# Nanobody substitutions at a helical site on a DUF3263 protein

The site on the DUF3263 domain-containing protein from Tessaracoccus sp. OH4464_COT-324 poses a problem of mixed chemistry. Leucines and prolines lie beside lysine and arginine on a largely helical surface, where excluding water rewards nonpolar contact but penalizes unpaired charge.

Target sequence: MVGNGANDWGQLSAHDAAVLDFEDSWDRTSSPKDQAIMERFGCSSAAYYQRLNLLLDDPAALSYKPVLVKRLLRLRSQRQVARGSELLR

Starting nanobody sequence: DVQLVESGGGLVQPGGSLRLSCAYSGSISRNSAMDWYRQAPGKERELVAGIVLLYNRSADSTNYADSVKGRFTISRDSAKNTVYLQMNSLKPEDTAVYYCNAMQLKFGTISEYWGQGTQVTVSS

Here is the predicted structure of the unmutated complex.
Amino acid sequence: MVGNGANDWGQLSAHDAAVLDFEDSWDRTSSPKDQAIMERFGCSSAAYYQRLNLLLDDPAALSYKPVLVKRLLRLRSQRQVARGSELLR
Amino acid sequence: DVQLVESGGGLVQPGGSLRLSCAYSGSISRNSAMDWYRQAPGKERELVAGIVLLYNRSADSTNYADSVKGRFTISRDSAKNTVYLQMNSLKPEDTAVYYCNAMQLKFGTISEYWGQGTQVTVSS
């Protein structure tokens, strides 16, 4: 059965869900994060964080991991204010 | 701007119930979250329950802290501009100041609003 159309735009891809799961579970006292990112996703840390940053603007991410996403959104918002319009560069 | 006013707190015996209300002024747009947080003395503020309003969905999405699942229910009455937290089977551990929060997603940024809080005390 095809999933309902109302959920298709509001659902995360398997990859995007995995990015959020990894970020939510990461313990900074573990192995180096960039190594774990390469092992789990096959991508650079820069690519990983670029994708994570895009996910924060996706309401499906907020619905999926609300605690994580709100924390990251607050953090990004604080950095935007402190750095002025850094994102406009 | 959005203003949030909590009400419904008070003193209640263990096993009792309370319903908290969060009245909001102004427009709460789609792609937003309205949450209840609580903070007990000496502890950090923690998420209790949340409701997410998605642009392309007719039904709101809800989430709960594990400690309150099955006992607390969040709901929204958009006609009354109010979010509710129904709290059943209350325990002393639920004693805290309860805060309403609204976070609205905007392109590349957010707007976030907090209420002043309402005290809930669960004691014999």

All structures and effects on binding described here are computed, not measured in a laboratory. Numbering is sequential along each chain and follows no antibody scheme. Each step modifies the working design, the best so far, and is compared with it.

## Step 1: L to G at position 105, T to A at position 109

Both substitutions shorten side chains in the binder's CDR3 loop. L105 rests against target P59, L62 and L73, while T109 grazes target R76 and Q80. The variant is strongly disfavored by the calculation and is dropped. No reliable pose emerges, plausibly because glycine leaves a nonpolar patch uncovered and loosens the loop.

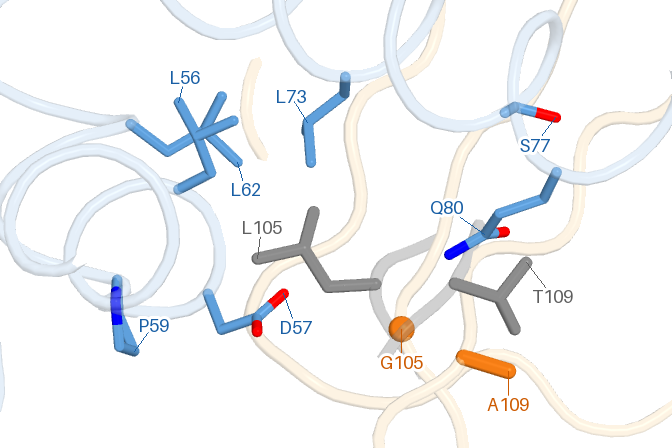
L to G at position 105 and T to A at 109 near target P59, L62 and L73, with old side chains gray, new ones orange and target residues blue. Each close-up shows one of several predicted models, with close polar atoms joined by dashes; the text counts only contacts that most of the models share.

## Step 2: T to G at position 109, I to F at position 110

Beside the peripheral T109, binder I110 lies against target L73 and S77. The pair gives a predicted gain and enters the working design. F110 keeps both contacts and adds target R74, G109 skims target D57 and R76, and binder V52 gains target P66. The ring probably covers the hydrocarbon portion of the arginine, although neither substitution is tested alone.

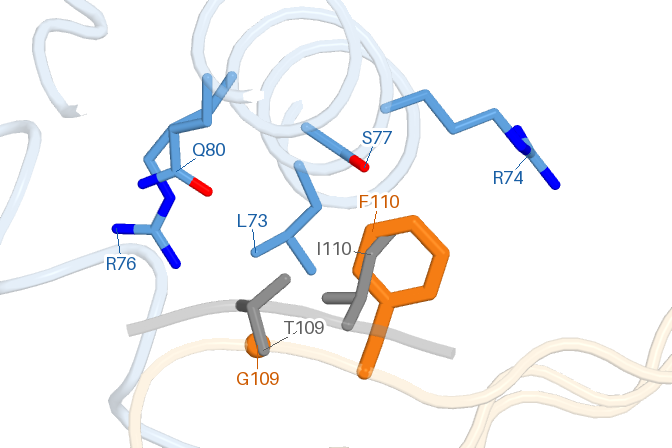
I to F at position 110 and T to G at 109, with target L73, R74, R76 and S77.

## Step 3: N to H at position 31, R to M at 57, L to M at 105, F to N at 110

Binder N31 in CDR1 touches target P59, and R57 in CDR2 hydrogen-bonds to the backbone of target G10. L105 now covers target P59 and L62, and F110 covers target L73, R74 and S77. The variant is far inferior by the score and is discarded. It cannot be placed confidently, perhaps because a small amide replaces the aromatic surface.

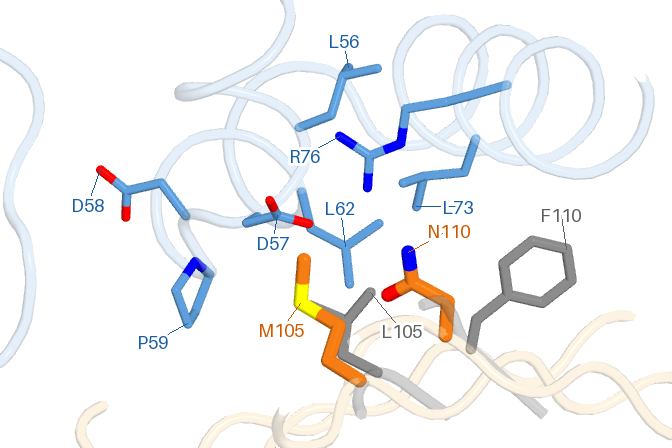
L to M at position 105 and F to N at 110, with target P59, L62 and L73.

## Step 4: D to N at position 35, L to I at 54, L to F at 105, F to Y at 110

Binder D35 in CDR1 forms a salt bridge with target K70, and L54 in CDR2 meets target P59 and S63. The CDR3 residues over target L62 and L73 also grow. A large predicted loss leaves the working design unchanged. With no dependable pose, lost charge pairing and crowding are both possible causes.

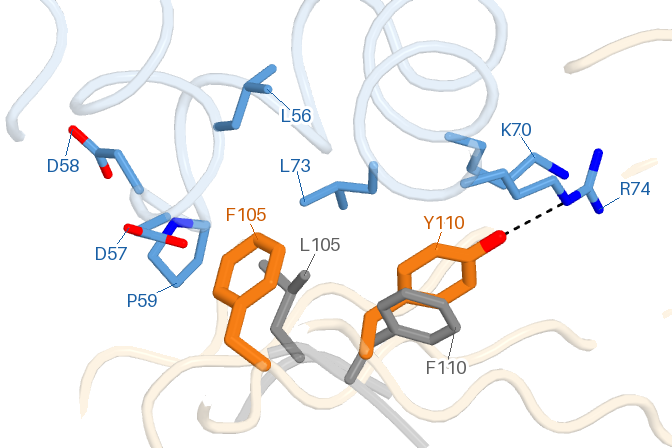
L to F at position 105 and F to Y at 110, with target P59, L73 and R74.

## Step 5: N to K at position 31, V to S at 52, L to Y at 54, R to I at 57

Binder V52 in CDR2 sits against target L62, S63 and P66. N31 and L54 share target P59, and R57 bonds to target G10. This set underperforms badly in silico and is not kept. K31 and Y54 retain target P59, but Y54 loses target S63, S52 holds only that serine, and I57 has no steady partner. Thinner nonpolar packing by CDR2 is a likely cause.

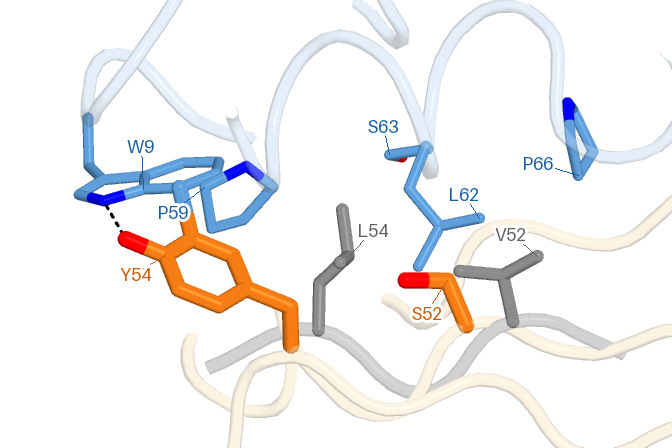
L to Y at position 54 and V to S at 52, with target P59, L62, S63 and P66.

## Step 6: D to N at position 35, E to I at position 112

Binder D35 and the CDR3 residue E112 form salt bridges with target K70 and R74, respectively. Neutralizing both is predicted to destabilize the complex severely, so the acids stay. The variant has no trustworthy pose, which suggests that this basic surface needs at least one of its counter-charges.

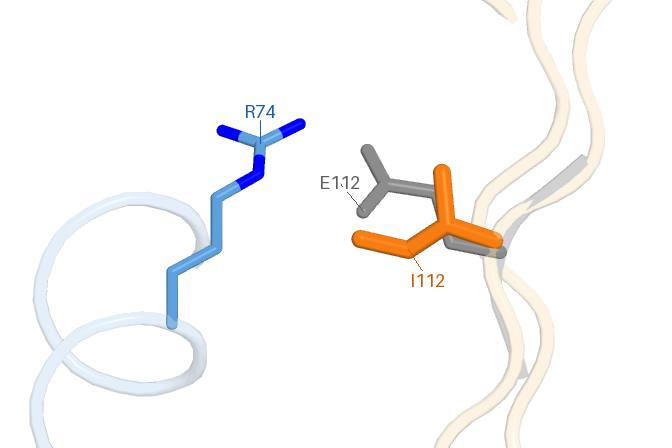
E to I at position 112, laid onto the earlier design's pose beside target R74.

## Step 7: A to L at position 33, M to K at position 103

Binder A33 in CDR1 fits against target L62 and K70, and M103 in CDR3 lies along target K70 and R74. The calculation strongly disfavors the pair, which is dropped. Placement is uncertain, but lysine may repel the two basic residues, and leucine may overfill the alanine's space.

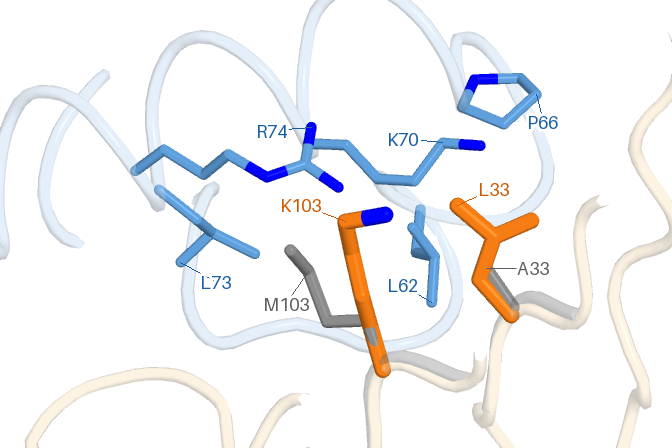
A to L at position 33 and M to K at 103, laid onto the earlier design's pose near target L62, K70 and R74.

## Step 8: N to L at position 31, A to R at 33, D to S at 35, G to L at 109

The three CDR1 residues together engage target P59, L62 and K70, while G109 brushes target D57 and R76. Far inferior by the score, the variant is set aside. It adopts a different pose, with R33 against target W9, L31 grazing target R40, and S35 and L109 without steady contacts. Removing an acid and adding a base near target K70 may drive the shift.

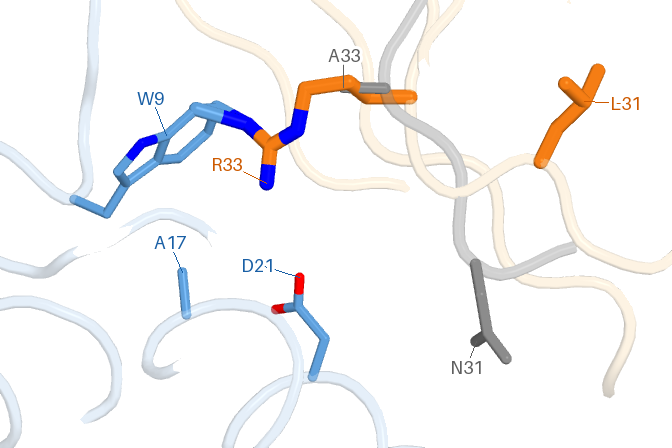
A to R at position 33 and N to L at 31, with the old binder laid onto the new pose near target W9, A17 and D21.

## Step 9: R to S at position 30, L to I at 54, N to G at 56, M to F at 103

Binder R30 and N56 make no steady contact, L54 meets target P59 and S63, and M103 meets target K70 and R74. The variant outperforms the working design in silico, and all four substitutions are carried forward.

F103 adds target L73 to the methionine's partners, I54 keeps the leucine's, and S30 and G56 remain free. Binder R57 gains a hydrogen bond to target S63, while A33 loosens from target L62. A second ring on the helix may improve packing, but this step does not isolate it.

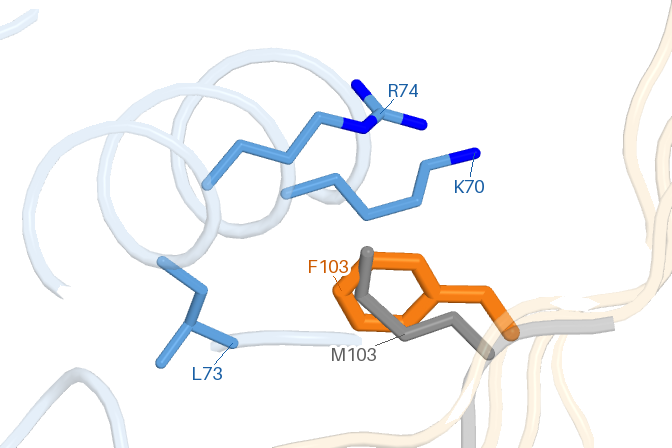
M to F at position 103, with target K70, L73 and R74.

## Step 10: G to D at position 56, F to S at position 110

Binder G56 has no steady partner, whereas F110 spans target L73, R74 and S77. The result is a large predicted loss, and neither substitution is kept. No pose is well supported, most plausibly because serine cannot supply the ring's nonpolar area.

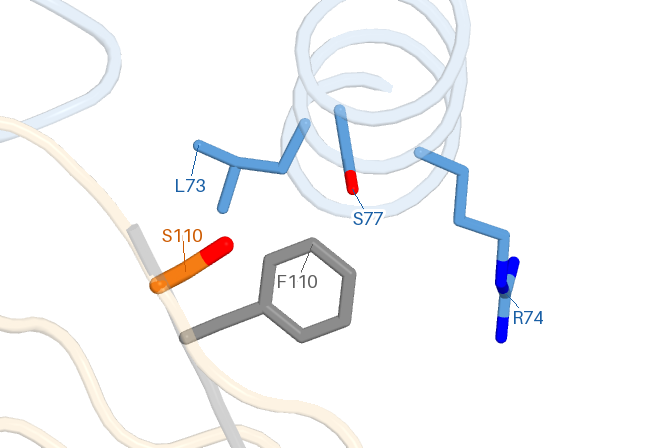
F to S at position 110, with target L73, R74 and S77.

## Step 11: V to T at position 52, I to P at 54, R to Y at 57, G to A at 109

Binder V52 and I54 together cover target P59, L62, S63 and P66, R57 bonds to target S63, and G109 skims target D57 and R76. The set is heavily disfavored by the calculation and is discarded. T52 loses target L62, and P54, Y57 and A109 make only glancing contacts. Binder Y55 reaches target P59, but F103 loses target R74. Proline may reshape CDR2, while threonine brings a hydroxyl to a largely nonpolar spot.

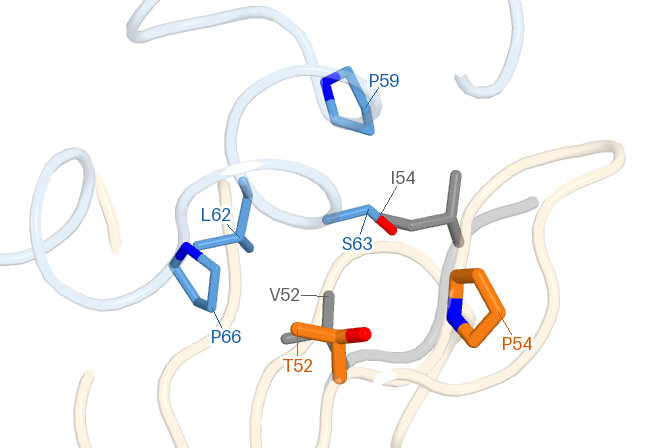
V to T at position 52 and I to P at 54, with target P59, L62, S63 and P66.

## Step 12: S to Y at position 32, Q to L at 104, F to V at 110, S to D at 111

Binder F110 covers target L73, R74 and S77, S32 grazes target L62, and the other two lack steady contacts. The variant underperforms by a wide margin in silico and is dropped. Only position 110 changes its contacts, with valine scarcely reaching target L73 and S77. Hydrophobic character without sufficient reach appears inadequate here.

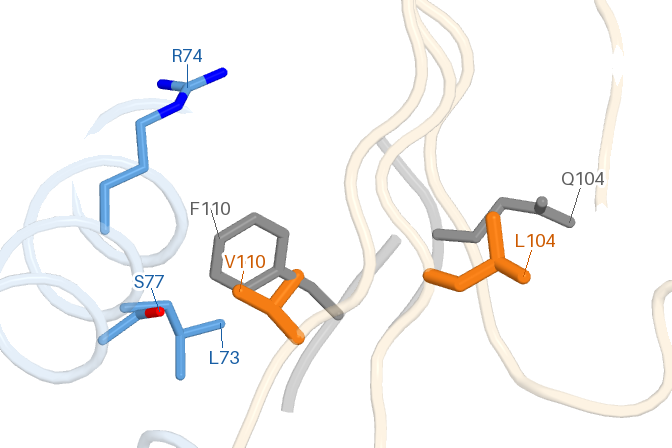
F to V at position 110 and Q to L at 104, with target L73, R74 and S77.

## Step 13: Y to A at position 55, R to F at position 57

In CDR2, Y55 has no steady partner and R57 hydrogen-bonds to target S63. The variant is about equal by the score, so the working design stands. A55 stays free, while F57 lies against target N4, D8, Q11, A60 and S63. The new packing may merely offset the lost hydrogen bond.

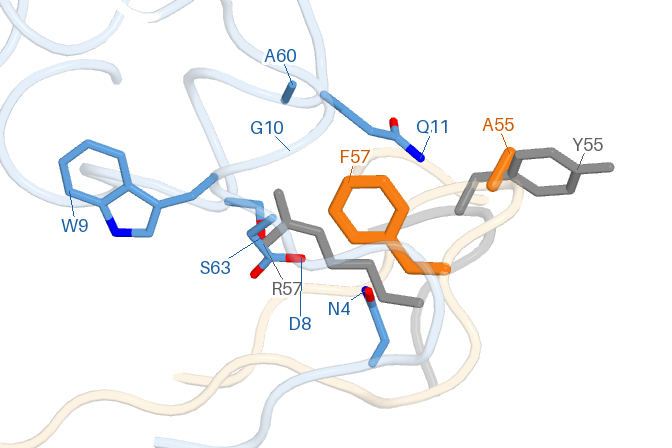
R to F at position 57 and Y to A at 55, with target N4, D8, Q11, A60 and S63.

## Step 14: I to L at position 54, F to M at position 103

Binder I54, on target P59 and S63, and F103, on target K70, L73 and R74, revert to their starting identities. The reversion is inferior by the score and is not adopted. L54 loses target P59, M103 loses target L73, and R57 loses its bond to target S63, although A33 regains target L62. This suggests that I54, F103 or both contribute to the predicted gain in step 9.

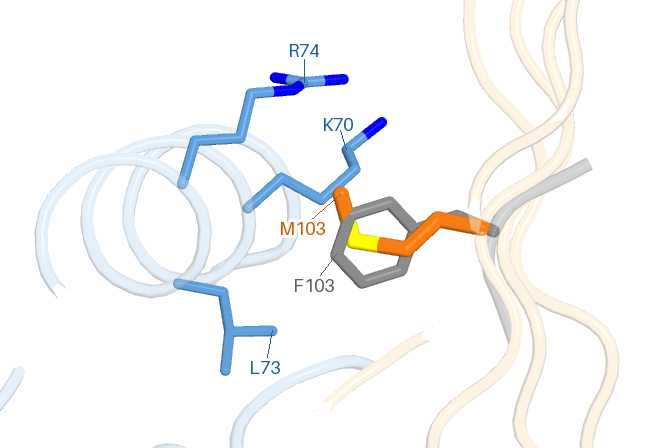
F to M at position 103, with target K70, L73 and R74.

## Step 15: S to I at position 32, F to W at 103, L to T at 105, F to H at 110

Binder S32 brushes target L62, L105 covers target P59 and L62, and both phenylalanines meet target L73 and R74. The combination is predicted to destabilize the complex greatly and is rejected. No reliable pose shows why, though tryptophan may crowd the helix while threonine and histidine add polarity against its leucines.

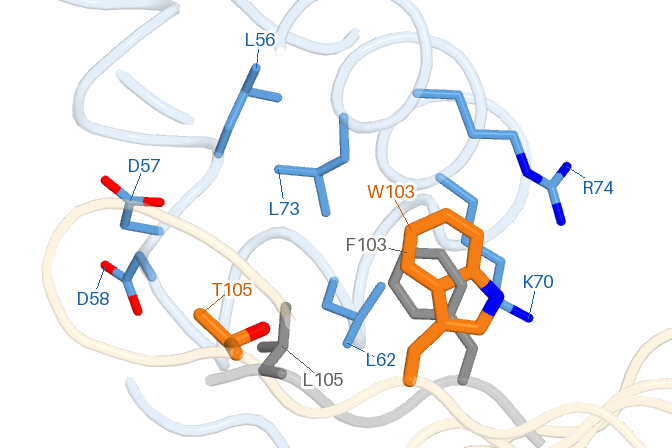
L to T at position 105 and F to W at 103, with target L62, K70, L73 and R74.

## Step 16: R to F at position 57, S to D at position 111

Binder R57 bonds to target S63, and S111 has no steady contact. The calculation shows no clear preference, and the working design is retained. F57 rests on target A60 and S63, while D111 remains unpaired. The apparent tolerance of D111 makes it an unlikely cause of the predicted loss in step 12.

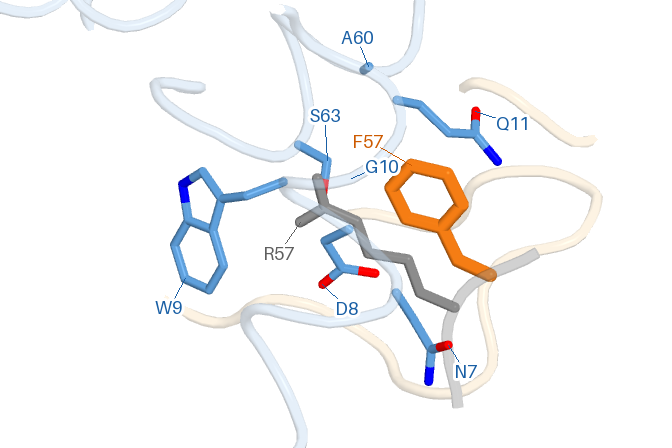
R to F at position 57, with target Q11, A60 and S63.

## Step 17: N to D at position 31, D to E at 35, G to Y at 56, R to G at 57

Binder N31, D35 and R57 engage target P59, K70 and S63, respectively, while G56 is free. A large predicted loss rules out the set. The pose is unresolved, so contacts offer no explanation, but the longer acid could misalign the salt bridge and moving the glycine could reshape CDR2.

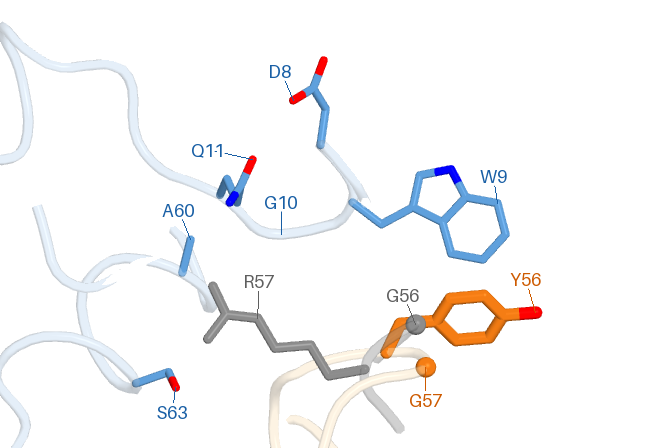
R to G at position 57 and G to Y at 56, with target W9, G10 and S63.

## Step 18: A to Y at position 33, L to F at 105, F to H at 110, E to Q at 112

Binder A33 lightly touches target L62 and K70, and L105 covers target P59 and L62. F110 lies against target R74, which also pairs with binder E112. The variant is far inferior by the score and is discarded. It has no dependable pose; added bulk, a more polar ring and the missing charge may all contribute.

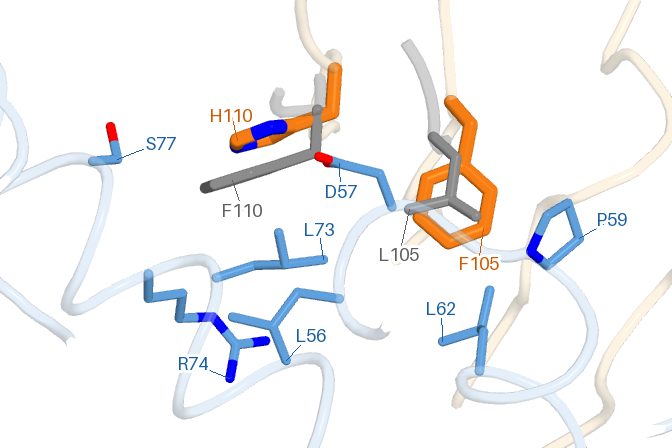
L to F at position 105 and F to H at 110, laid onto the earlier design's pose near target P59, L62, L73 and R74.

## Step 19: G to L at position 108, F to W at position 110

Binder G108 skims target D57 and R76, and F110 covers target L73, R74 and S77. The pair is strongly disfavored by the calculation and is not kept. W110 preserves that packing and adds hydrogen bonds to target S77 and the backbone of target L73. However, L108 finds no steady partner, F103 loses target R74, and R57 loses its bond to target S63. The larger ring or the loss of a flexible glycine may shift the binder enough to outweigh the new bonds.

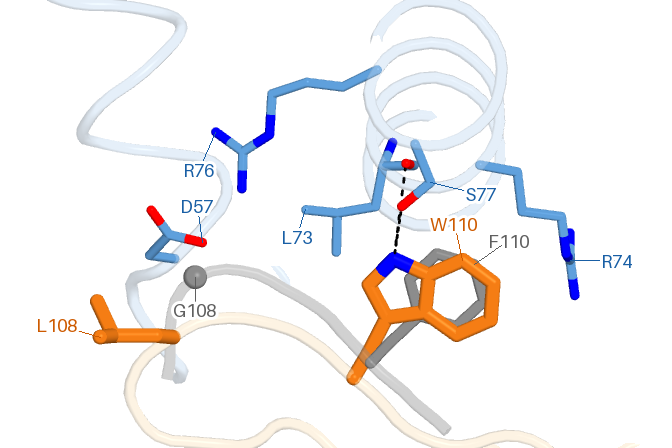
F to W at position 110 and G to L at 108, with target D57, L73, R74, R76 and S77.

## The final design and the preferences of the site

The best design is that of step 9, carrying S30, I54, G56, F103, G109 and F110. It is far superior to the start by the score, and its interface is predicted with moderate confidence.

Final sequence: DVQLVESGGGLVQPGGSLRLSCAYSGSISSNSAMDWYRQAPGKERELVAGIVLIYGRSADSTNYADSVKGRFTISRDSAKNTVYLQMNSLKPEDTAVYYCNAFQLKFGGFSEYWGQGTQVTVSS

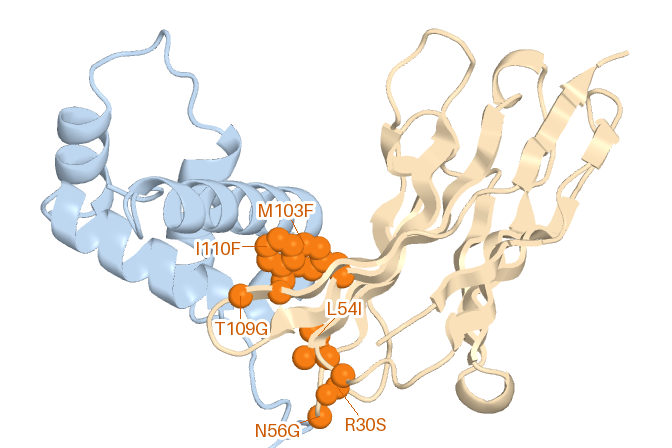
The final complex, with the target pale blue, the binder pale orange and side chains that differ from the start as orange spheres.

The predictions favor phenylalanines at binder positions 103 and 110 over target L73 and R74, flanked by the acids D35 and E112, which pair with target K70 and R74. They also favor aliphatic side chains, binder V52, I54 and L105, on the patch formed by target P59, L62, S63 and P66, with binder N31 alongside. Position 57 accepts either a hydrogen-bonding arginine or a phenylalanine.

The predictions disfavor variants that remove the two acids, put small or polar residues at 110, enlarge A33, put polar residues at 52, or bring positive charge near target K70. Because substitutions come in groups, these individual preferences remain inferences. Extra contacts at one position bring no predicted gain in the variants that trade away established ones for them at 57 or 110, so each side chain is best judged with the whole interface in view.